Student: The target is the bacterial flagellar protein FlbD: MITVTRLTGQPFAINPDLIERIECTPDTILVLMDGTRYLVAETMPDVVAMVQEYRAGVISRALQPAEQPPAARPELRPVVPLPTRPQGE

The starting design is an 80-residue minibinder: PSRRERIREWKRRAEEYVEEYLRDPSLGEELADALIQEAVNAGIPSSRVARAAVEAFGPGLSERERRRKIRRFRRELRRQ

Here is the predicted structure of the unmutated complex.
Amino acid sequence: MITVTRLTGQPFAINPDLIERIECTPDTILVLMDGTRYLVAETMPDVVAMVQEYRAGVISRALQPAEQPPAARPELRPVVPLPTRPQGE
Amino acid sequence: PSRRERIREWKRRAEEYVEEYLRDPSLGEELADALIQEAVNAGIPSSRVARAAVEAFGPGLSERERRRKIRRFRRELRRQ
């Protein structure tokens, strides 16, 4: 989701994956894939940057290793084979 | 309906929104948002009328300021 602003100042969130194109005449209009149109206060370069940052953030989180909370160390490390292969890998 | 017919209907609804705003100015932001969205849907590309609506339906206007800005908004409507 990215947050954009109506001309009144009211914010709303949209799914940037649904944006088909952006028109600027001279205000910024988001044209969605279903034909819906929104007039927003942000400039076209601002919206493009928001979409880029959104996608960069999604990629970055998908590449992050999962973190485990610190656990009670001995009780939470049972002698169980690691899941690389059930019989020894 | 044709683009010209959509614009004509939008102008008629815009006058209804002005009357509703005058009855209850606390609705100004909601009415401006709805009106602008309907303009975009009707194919009215003019930022001038959208910004005139924001100014006319804005919060904290005196009665004199509200009347002045509504006159300006109506002028922009006629240009559509």

How does it sit on the target?

Tutor: It uses helices 2 and 3. On helix 2, Glu29 lies against the target's Thr8, while Asp33 touches target Arg6 and hydrogen-bonds to Thr8. Binder Ile36 meets target Leu39, and Val40 covers target Arg37 and Leu39. Binder Gln37 hydrogen-bonds to the target backbone at Arg37 and rests against Tyr38. On helix 3, Ser47 hydrogen-bonds to the target's Asp27, Arg51 forms a salt bridge with it, and Val54 leans on target Leu7 and Thr8. These structures and all effects on binding are a model's predictions, not measurements.

Student: Does Asp33Tyr strengthen the predicted binding?

Tutor: No, predicted binding gets far weaker. The aspartate's hydrogen bond to target Thr8 is gone, and the binder can no longer be placed reliably. A short carboxylate probably suits that target loop better than a bulky ring.

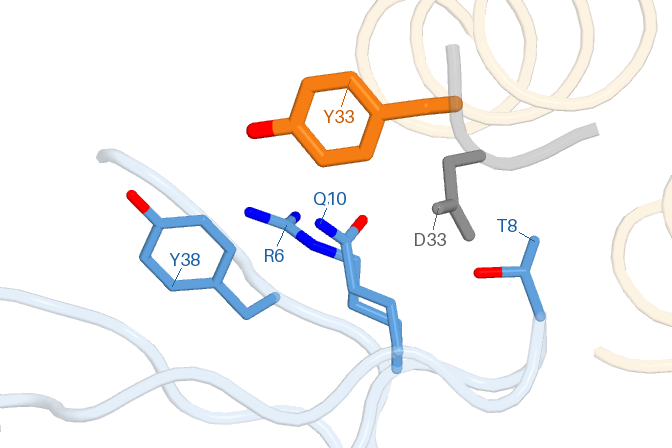
Asp33Tyr near target Arg6 and Thr8, with the old side chain gray, the new one orange and target residues blue. Here and below, any dashes link polar atoms that lie close in one sampled model; only those that persist from model to model count as bonds in the text.

Student: Do Ile7Val, Ala50Phe and Gly58Lys together reduce the binder's predicted affinity?

Tutor: No, they are predicted to raise it. On helix 3, Ala50 only grazes target Leu7 and Leu39, whereas phenylalanine is large enough to settle against Leu39. Binder Ile36 switches from that leucine to Leu7. Binder positions 7, in helix 1, and 58, in a loop, make no lasting contact, so better hydrophobic packing is a plausible cause, though this design doesn't isolate it. It becomes the parent sequence, on which new mutations are made.

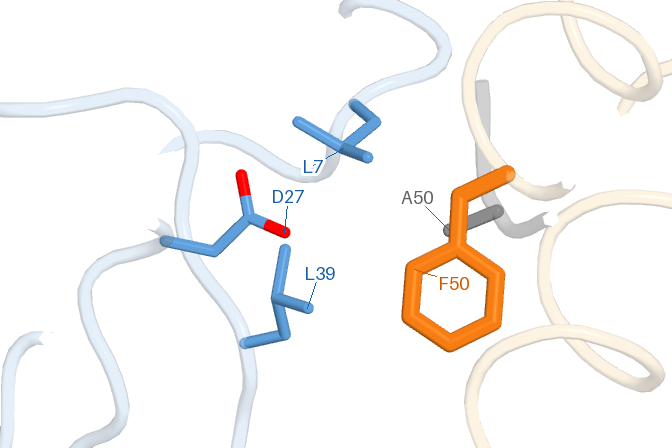
Ala50Phe with target Leu7, Asp27 and Leu39.

Student: Is the interaction likely to be reinforced by Glu29Gln, Ala32His and Gln37Val?

Tutor: No, it is predicted to be severely undermined, and no dependable pose emerges. All three lie on helix 2. Valine cannot reproduce Gln37's side-chain hydrogen bond to the target backbone at Arg37. Histidine may crowd target Thr8, which Ala32 just brushes and Glu29 lies against. Any of them could be responsible.

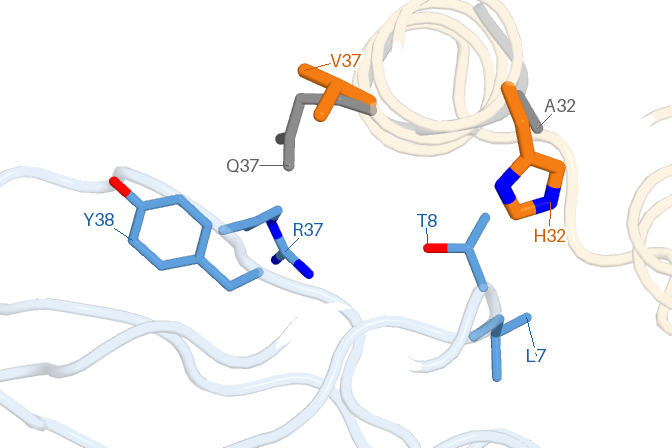
Gln37Val and Ala32His laid onto the parent's pose, with target Leu7, Thr8, Arg37 and Tyr38.

Student: Is it true that Gly43Tyr would leave predicted binding unaffected?

Tutor: No, on this parent sequence it is expected to drop sharply. Gly43 sits in a binder loop without a stable target contact, and the variant's placement is uncertain, so the contacts don't explain the loss.

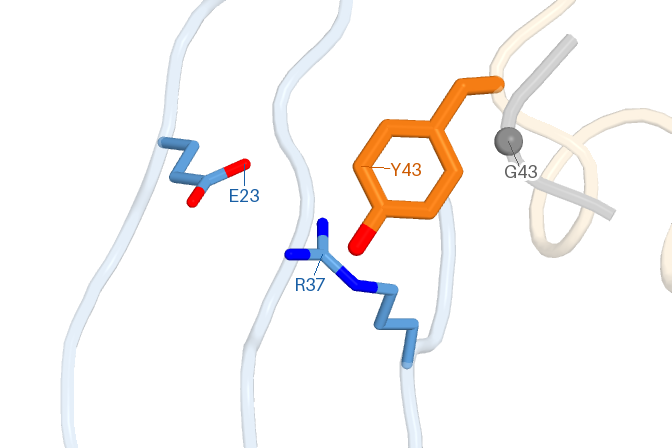
Gly43Tyr laid onto the parent's pose, near target Glu23 and Arg37.

Student: Do Asp33Leu, Ile36Tyr and Phe50Leu strengthen the modelled binding?

Tutor: No, modelled binding gets much weaker, with no trustworthy arrangement of the two proteins. Leucine cannot make Asp33's hydrogen bond to target Thr8, tyrosine may be too large where Ile36 meets target Leu7, and position 50 loses the ring that rests on target Leu39. Their shares of the loss can't be separated, and the parent sequence stands.

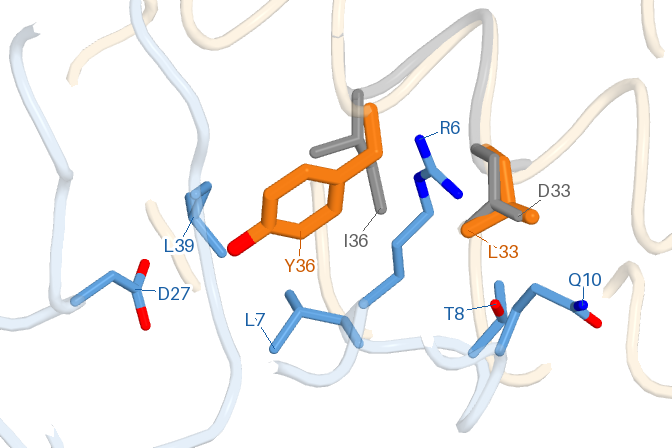
Ile36Tyr and Asp33Leu laid onto the parent's pose, with target Arg6, Leu7, Thr8 and Leu39.

Student: Does Phe50Ala reduce the computed affinity?

Tutor: Yes, computed affinity falls. Alanine hardly reaches target Leu7 and Leu39, and binder Ile36 and Ser47 lose touch with target Leu7 and Pro26, respectively. This reversal isolates position 50 and suggests that the ring usefully fills space beside the leucines. Phe50 stays.

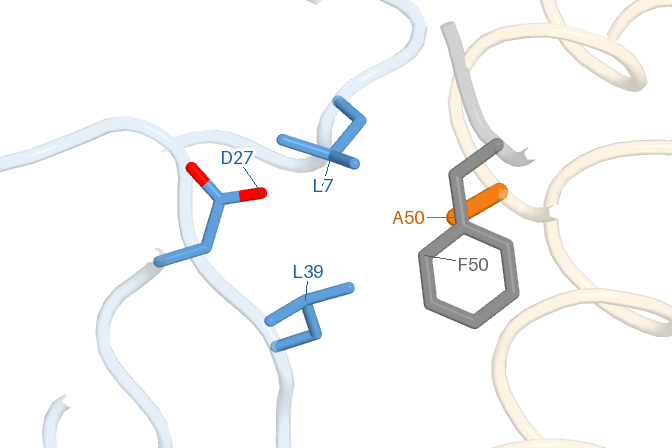
Phe50Ala with target Leu7, Asp27 and Leu39.

Student: Is the interaction likely to be reinforced by Pro45Tyr?

Tutor: Yes, it is predicted to be reinforced. The proline, in the loop between helices 2 and 3, only skims target Thr25. Tyrosine lies against target Thr25 and Ile29 and hydrogen-bonds to Arg37, while binder Gln37 gains contact with target Tyr38. A ring tipped with a hydroxyl seems well matched to this partly nonpolar, partly polar patch. Tyr45 joins the parent sequence.

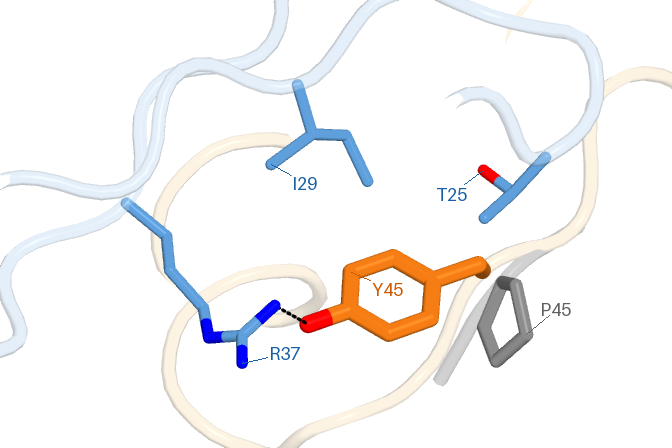
Pro45Tyr with target Thr25, Ile29 and Arg37.

Student: Is it true that Gly43Tyr, Gly60Lys and Glu63Lys would leave predicted binding unaffected?

Tutor: No, predicted binding rises. Tyr43 now rests against target Arg37, though binder Gln37 gives up its contact with target Tyr38. Binder positions 60, in a loop, and 63, on helix 4, have no regular contact before or after. Since Gly43Tyr alone does so poorly on the earlier parent, context appears to matter. Perhaps Tyr45 holds target Arg37 where a second ring can meet it, or perhaps the lysines help indirectly. All three mutations enter the parent sequence.

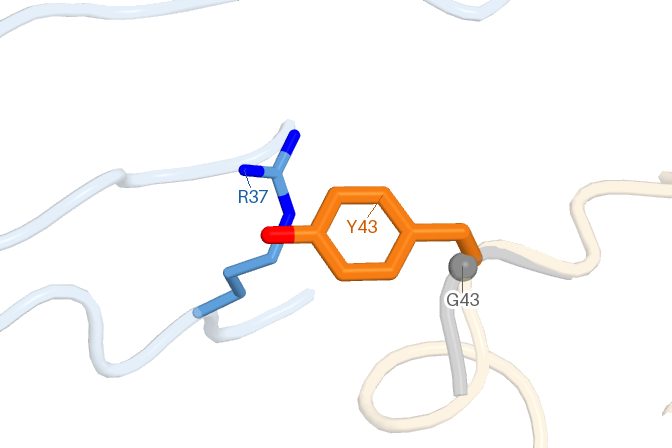
Gly43Tyr with target Arg37.

Student: Do Glu29Ser, Ser47Ile and Val54Tyr strengthen the predicted binding?

Tutor: No, predicted binding gets far weaker, and the binder's position becomes doubtful. Isoleucine lacks the hydroxyl with which Ser47 hydrogen-bonds to target Asp27. Serine at 29 may fall short of target Thr8, and tyrosine may overfill Val54's place against target Leu7 and Thr8. Each is a possible cause.

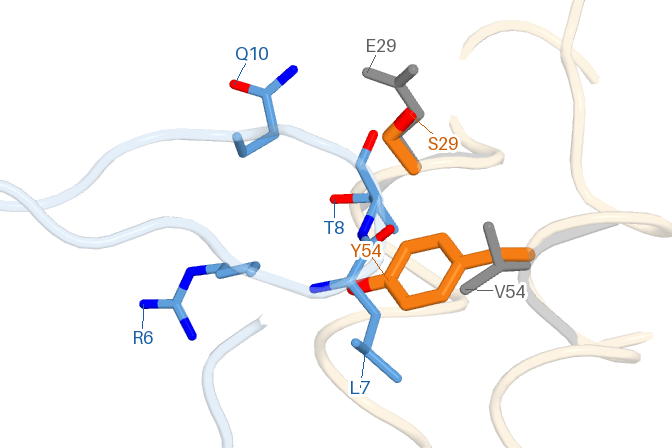
Val54Tyr and Glu29Ser laid onto the parent's pose, with target Arg6, Leu7, Thr8 and Gln10.

Student: Do Glu29Ser, Tyr45Asp and Arg51Glu reduce the modelled affinity?

Tutor: Yes, they are predicted to reduce it. Ser29 scarcely reaches target Thr8. Asp45 hydrogen-bonds to target Thr25, but loses the tyrosine's contacts with Ile29 and Arg37 and puts a negative charge near target Asp27. Glu51 keeps neither the arginine's salt bridge to Asp27 nor its contact with target Leu7. The binder shifts, and its Val40 gains a backbone hydrogen bond to target Arg37. Acidic side chains are probably a poor match around the target's aspartate, although no mutation is isolated here.

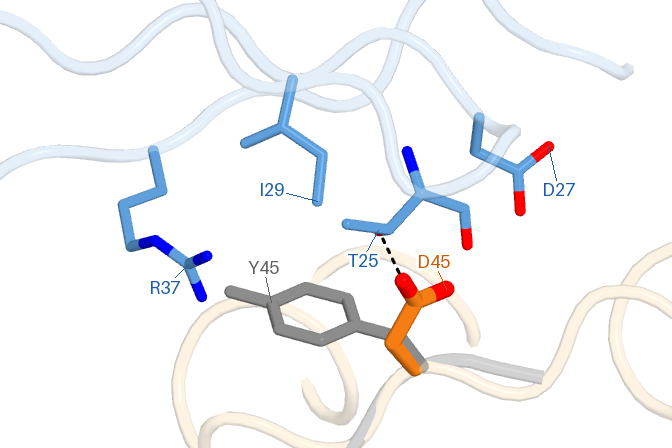
Tyr45Asp with target Thr25, Asp27, Ile29 and Arg37.

Student: Is the interaction likely to be reinforced by Val40Leu?

Tutor: No, it is expected to be undermined. Leucine keeps the valine's contacts with target Arg37 and Leu39 and adds Tyr38, but binder Ile36, a turn away on helix 2, comes off target Leu7. The longer side chain may prop the helix away from the surface, so touching more residues need not mean fitting better.

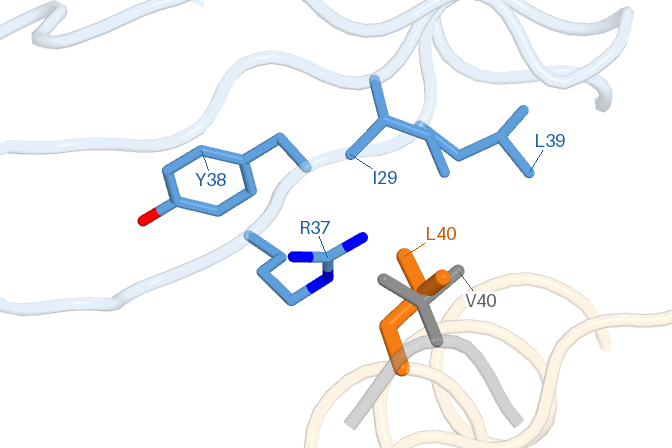
Val40Leu with target Ile29, Arg37, Tyr38 and Leu39.

Student: Is it true that Asp33Thr, Asn41Tyr and Tyr43Arg would leave computed binding unaffected?

Tutor: No, computed binding drops. Thr33 still touches target Arg6 but loses Thr8 and its hydrogen bond. Arg43 lies against target Arg37, bringing two positive charges together. There are gains: where Asn41 on helix 2 only grazes target Arg37, tyrosine hydrogen-bonds to that residue's backbone and meets target Thr36. Binder Glu29, Ile36 and Val40 also pick up target Gln10, Leu39 and Ile29, respectively. The lost bond and the repulsion may outweigh all this.

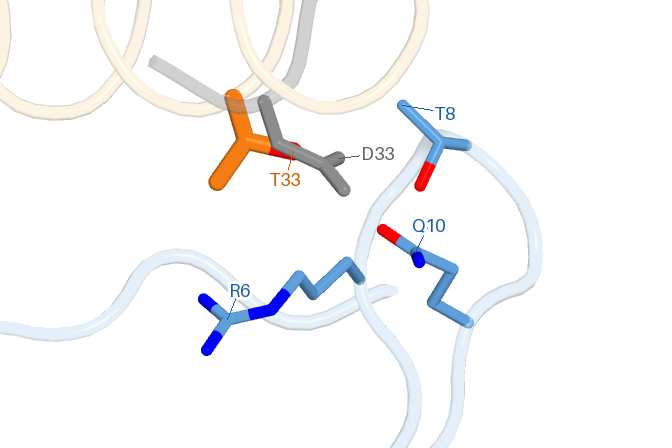
Asp33Thr with target Arg6, Thr8 and Gln10.

Student: Do Ala32Gly, Tyr43Arg and Val54Ile strengthen the predicted binding?

Tutor: No, predicted binding weakens greatly. Arg43 again sets its charge beside target Arg37. Gly32, like the alanine, just brushes target Thr8, but glycine tends to destabilize helices. Ile54 still meets target Leu7 and Thr8, yet binder Ile36 loses target Leu7 and Ser47 loses its hydrogen bond to target Asp27. Repulsion, a looser helix and extra bulk could all contribute.

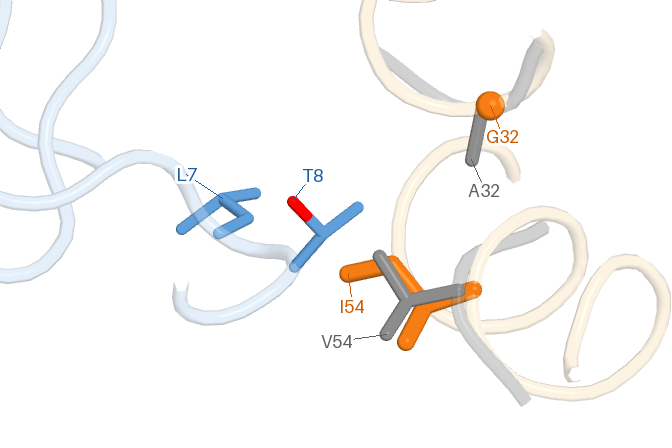
Val54Ile and Ala32Gly with target Leu7 and Thr8.

Student: On the current parent sequence, does Asp33Tyr reduce the predicted affinity?

Tutor: Yes, predicted affinity falls, though less steeply than in the starting design. Tyrosine touches target Arg6 but makes no hydrogen bond to Thr8, and binder Glu29 loses that threonine too. The contacts acquired elsewhere may cushion the loss, but aspartate is favored in both settings.

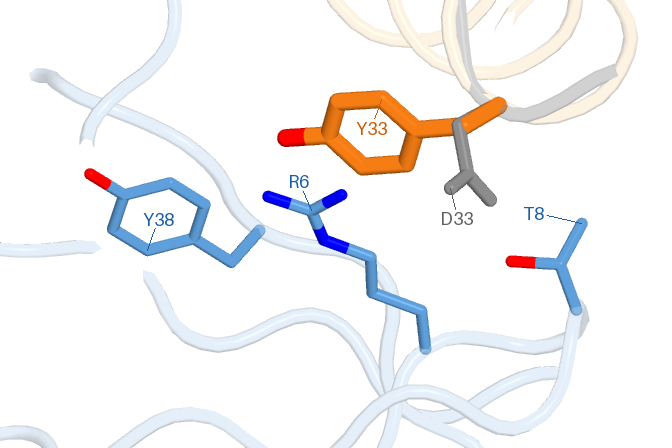
Asp33Tyr with the parent laid onto the new pose, beside target Arg6, Thr8 and Tyr38.

Student: Is the interaction likely to be reinforced by Arg67Glu?

Tutor: No, it is predicted to stay about as it is. This position on helix 4 has no persistent target contact with either side chain, which is presumably why reversing its charge matters so little. The parent sequence keeps Arg67.

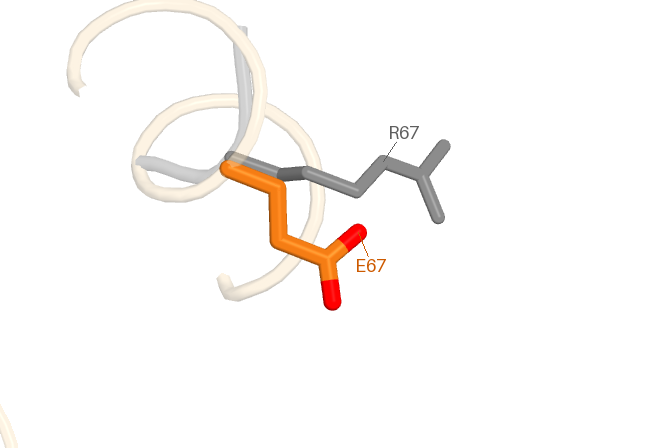
Arg67Glu, with no target residue close enough to be drawn.

Student: Is it true that Glu29Asn, Val54Leu and Arg64Lys would leave modelled binding unaffected?

Tutor: No, modelled binding drops. The shorter Asn29 only skims target Thr8, and position 64 on helix 4 has no settled contact either way. Leu54 still lies against target Leu7 and Thr8, but binder Ile36 loses Leu7 and Ser47 loses its hydrogen bond to target Asp27. The same losses accompany isoleucine at 54, hinting that a side chain larger than valine disturbs the fit, though neither design changes that position alone.

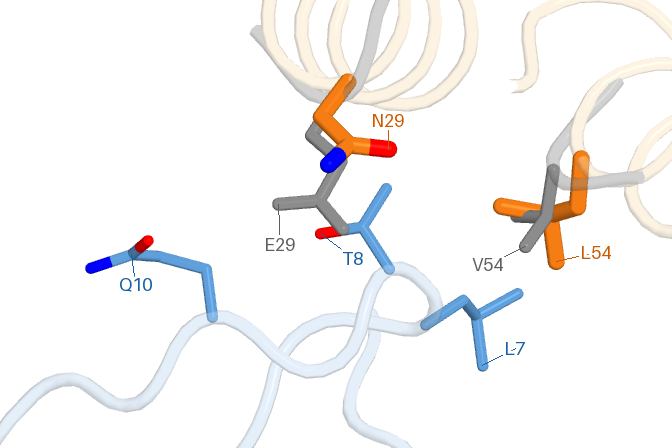
Val54Leu and Glu29Asn with target Leu7, Thr8 and Gln10.

Student: Which design comes out best overall?

Tutor: The one carrying Ile7Val, Gly43Tyr, Pro45Tyr, Ala50Phe, Gly58Lys, Gly60Lys and Glu63Lys. It is predicted to bind far better than the starting design, and its interface is modelled with confidence.

Its sequence is: PSRRERVREWKRRAEEYVEEYLRDPSLGEELADALIQEAVNAYIYSSRVFRAAVEAFKPKLSKRERRRKIRRFRRELRRQ

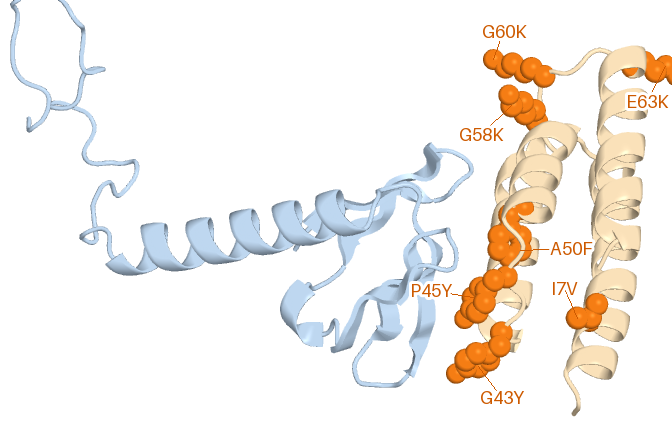
The final complex, with the target pale blue, the binder pale orange and the side chains that differ from the start as orange spheres.

Student: What does this target want from a binder, then?

Tutor: The predictions favor a closely fitted hydrophobic center over target Leu7 and Leu39, made of binder Ile36, Val40, Phe50 and Val54. Position 50 does better with a ring than with alanine, whereas 40, and probably 54, prefer a compact valine.

Around that center they favor polar partners. Binder Asp33 hydrogen-bonds to target Thr8, with Glu29 alongside, Gln37 reaches the target backbone at Arg37, and Ser47 and Arg51 pair with target Asp27. The evidence is firmest for Asp33, since the others change only in combination. In the binder's loop, tyrosine at 45 suits target Thr25, Ile29 and Arg37, while tyrosine at 43 is favored only in a design that also has Tyr45, Lys60 and Lys63.

The predictions argue against replacing Asp33, shrinking Phe50 or enlarging Val40. More tentatively, they discourage extra bulk at 54, acidic side chains near target Asp27 and a positive charge beside target Arg37.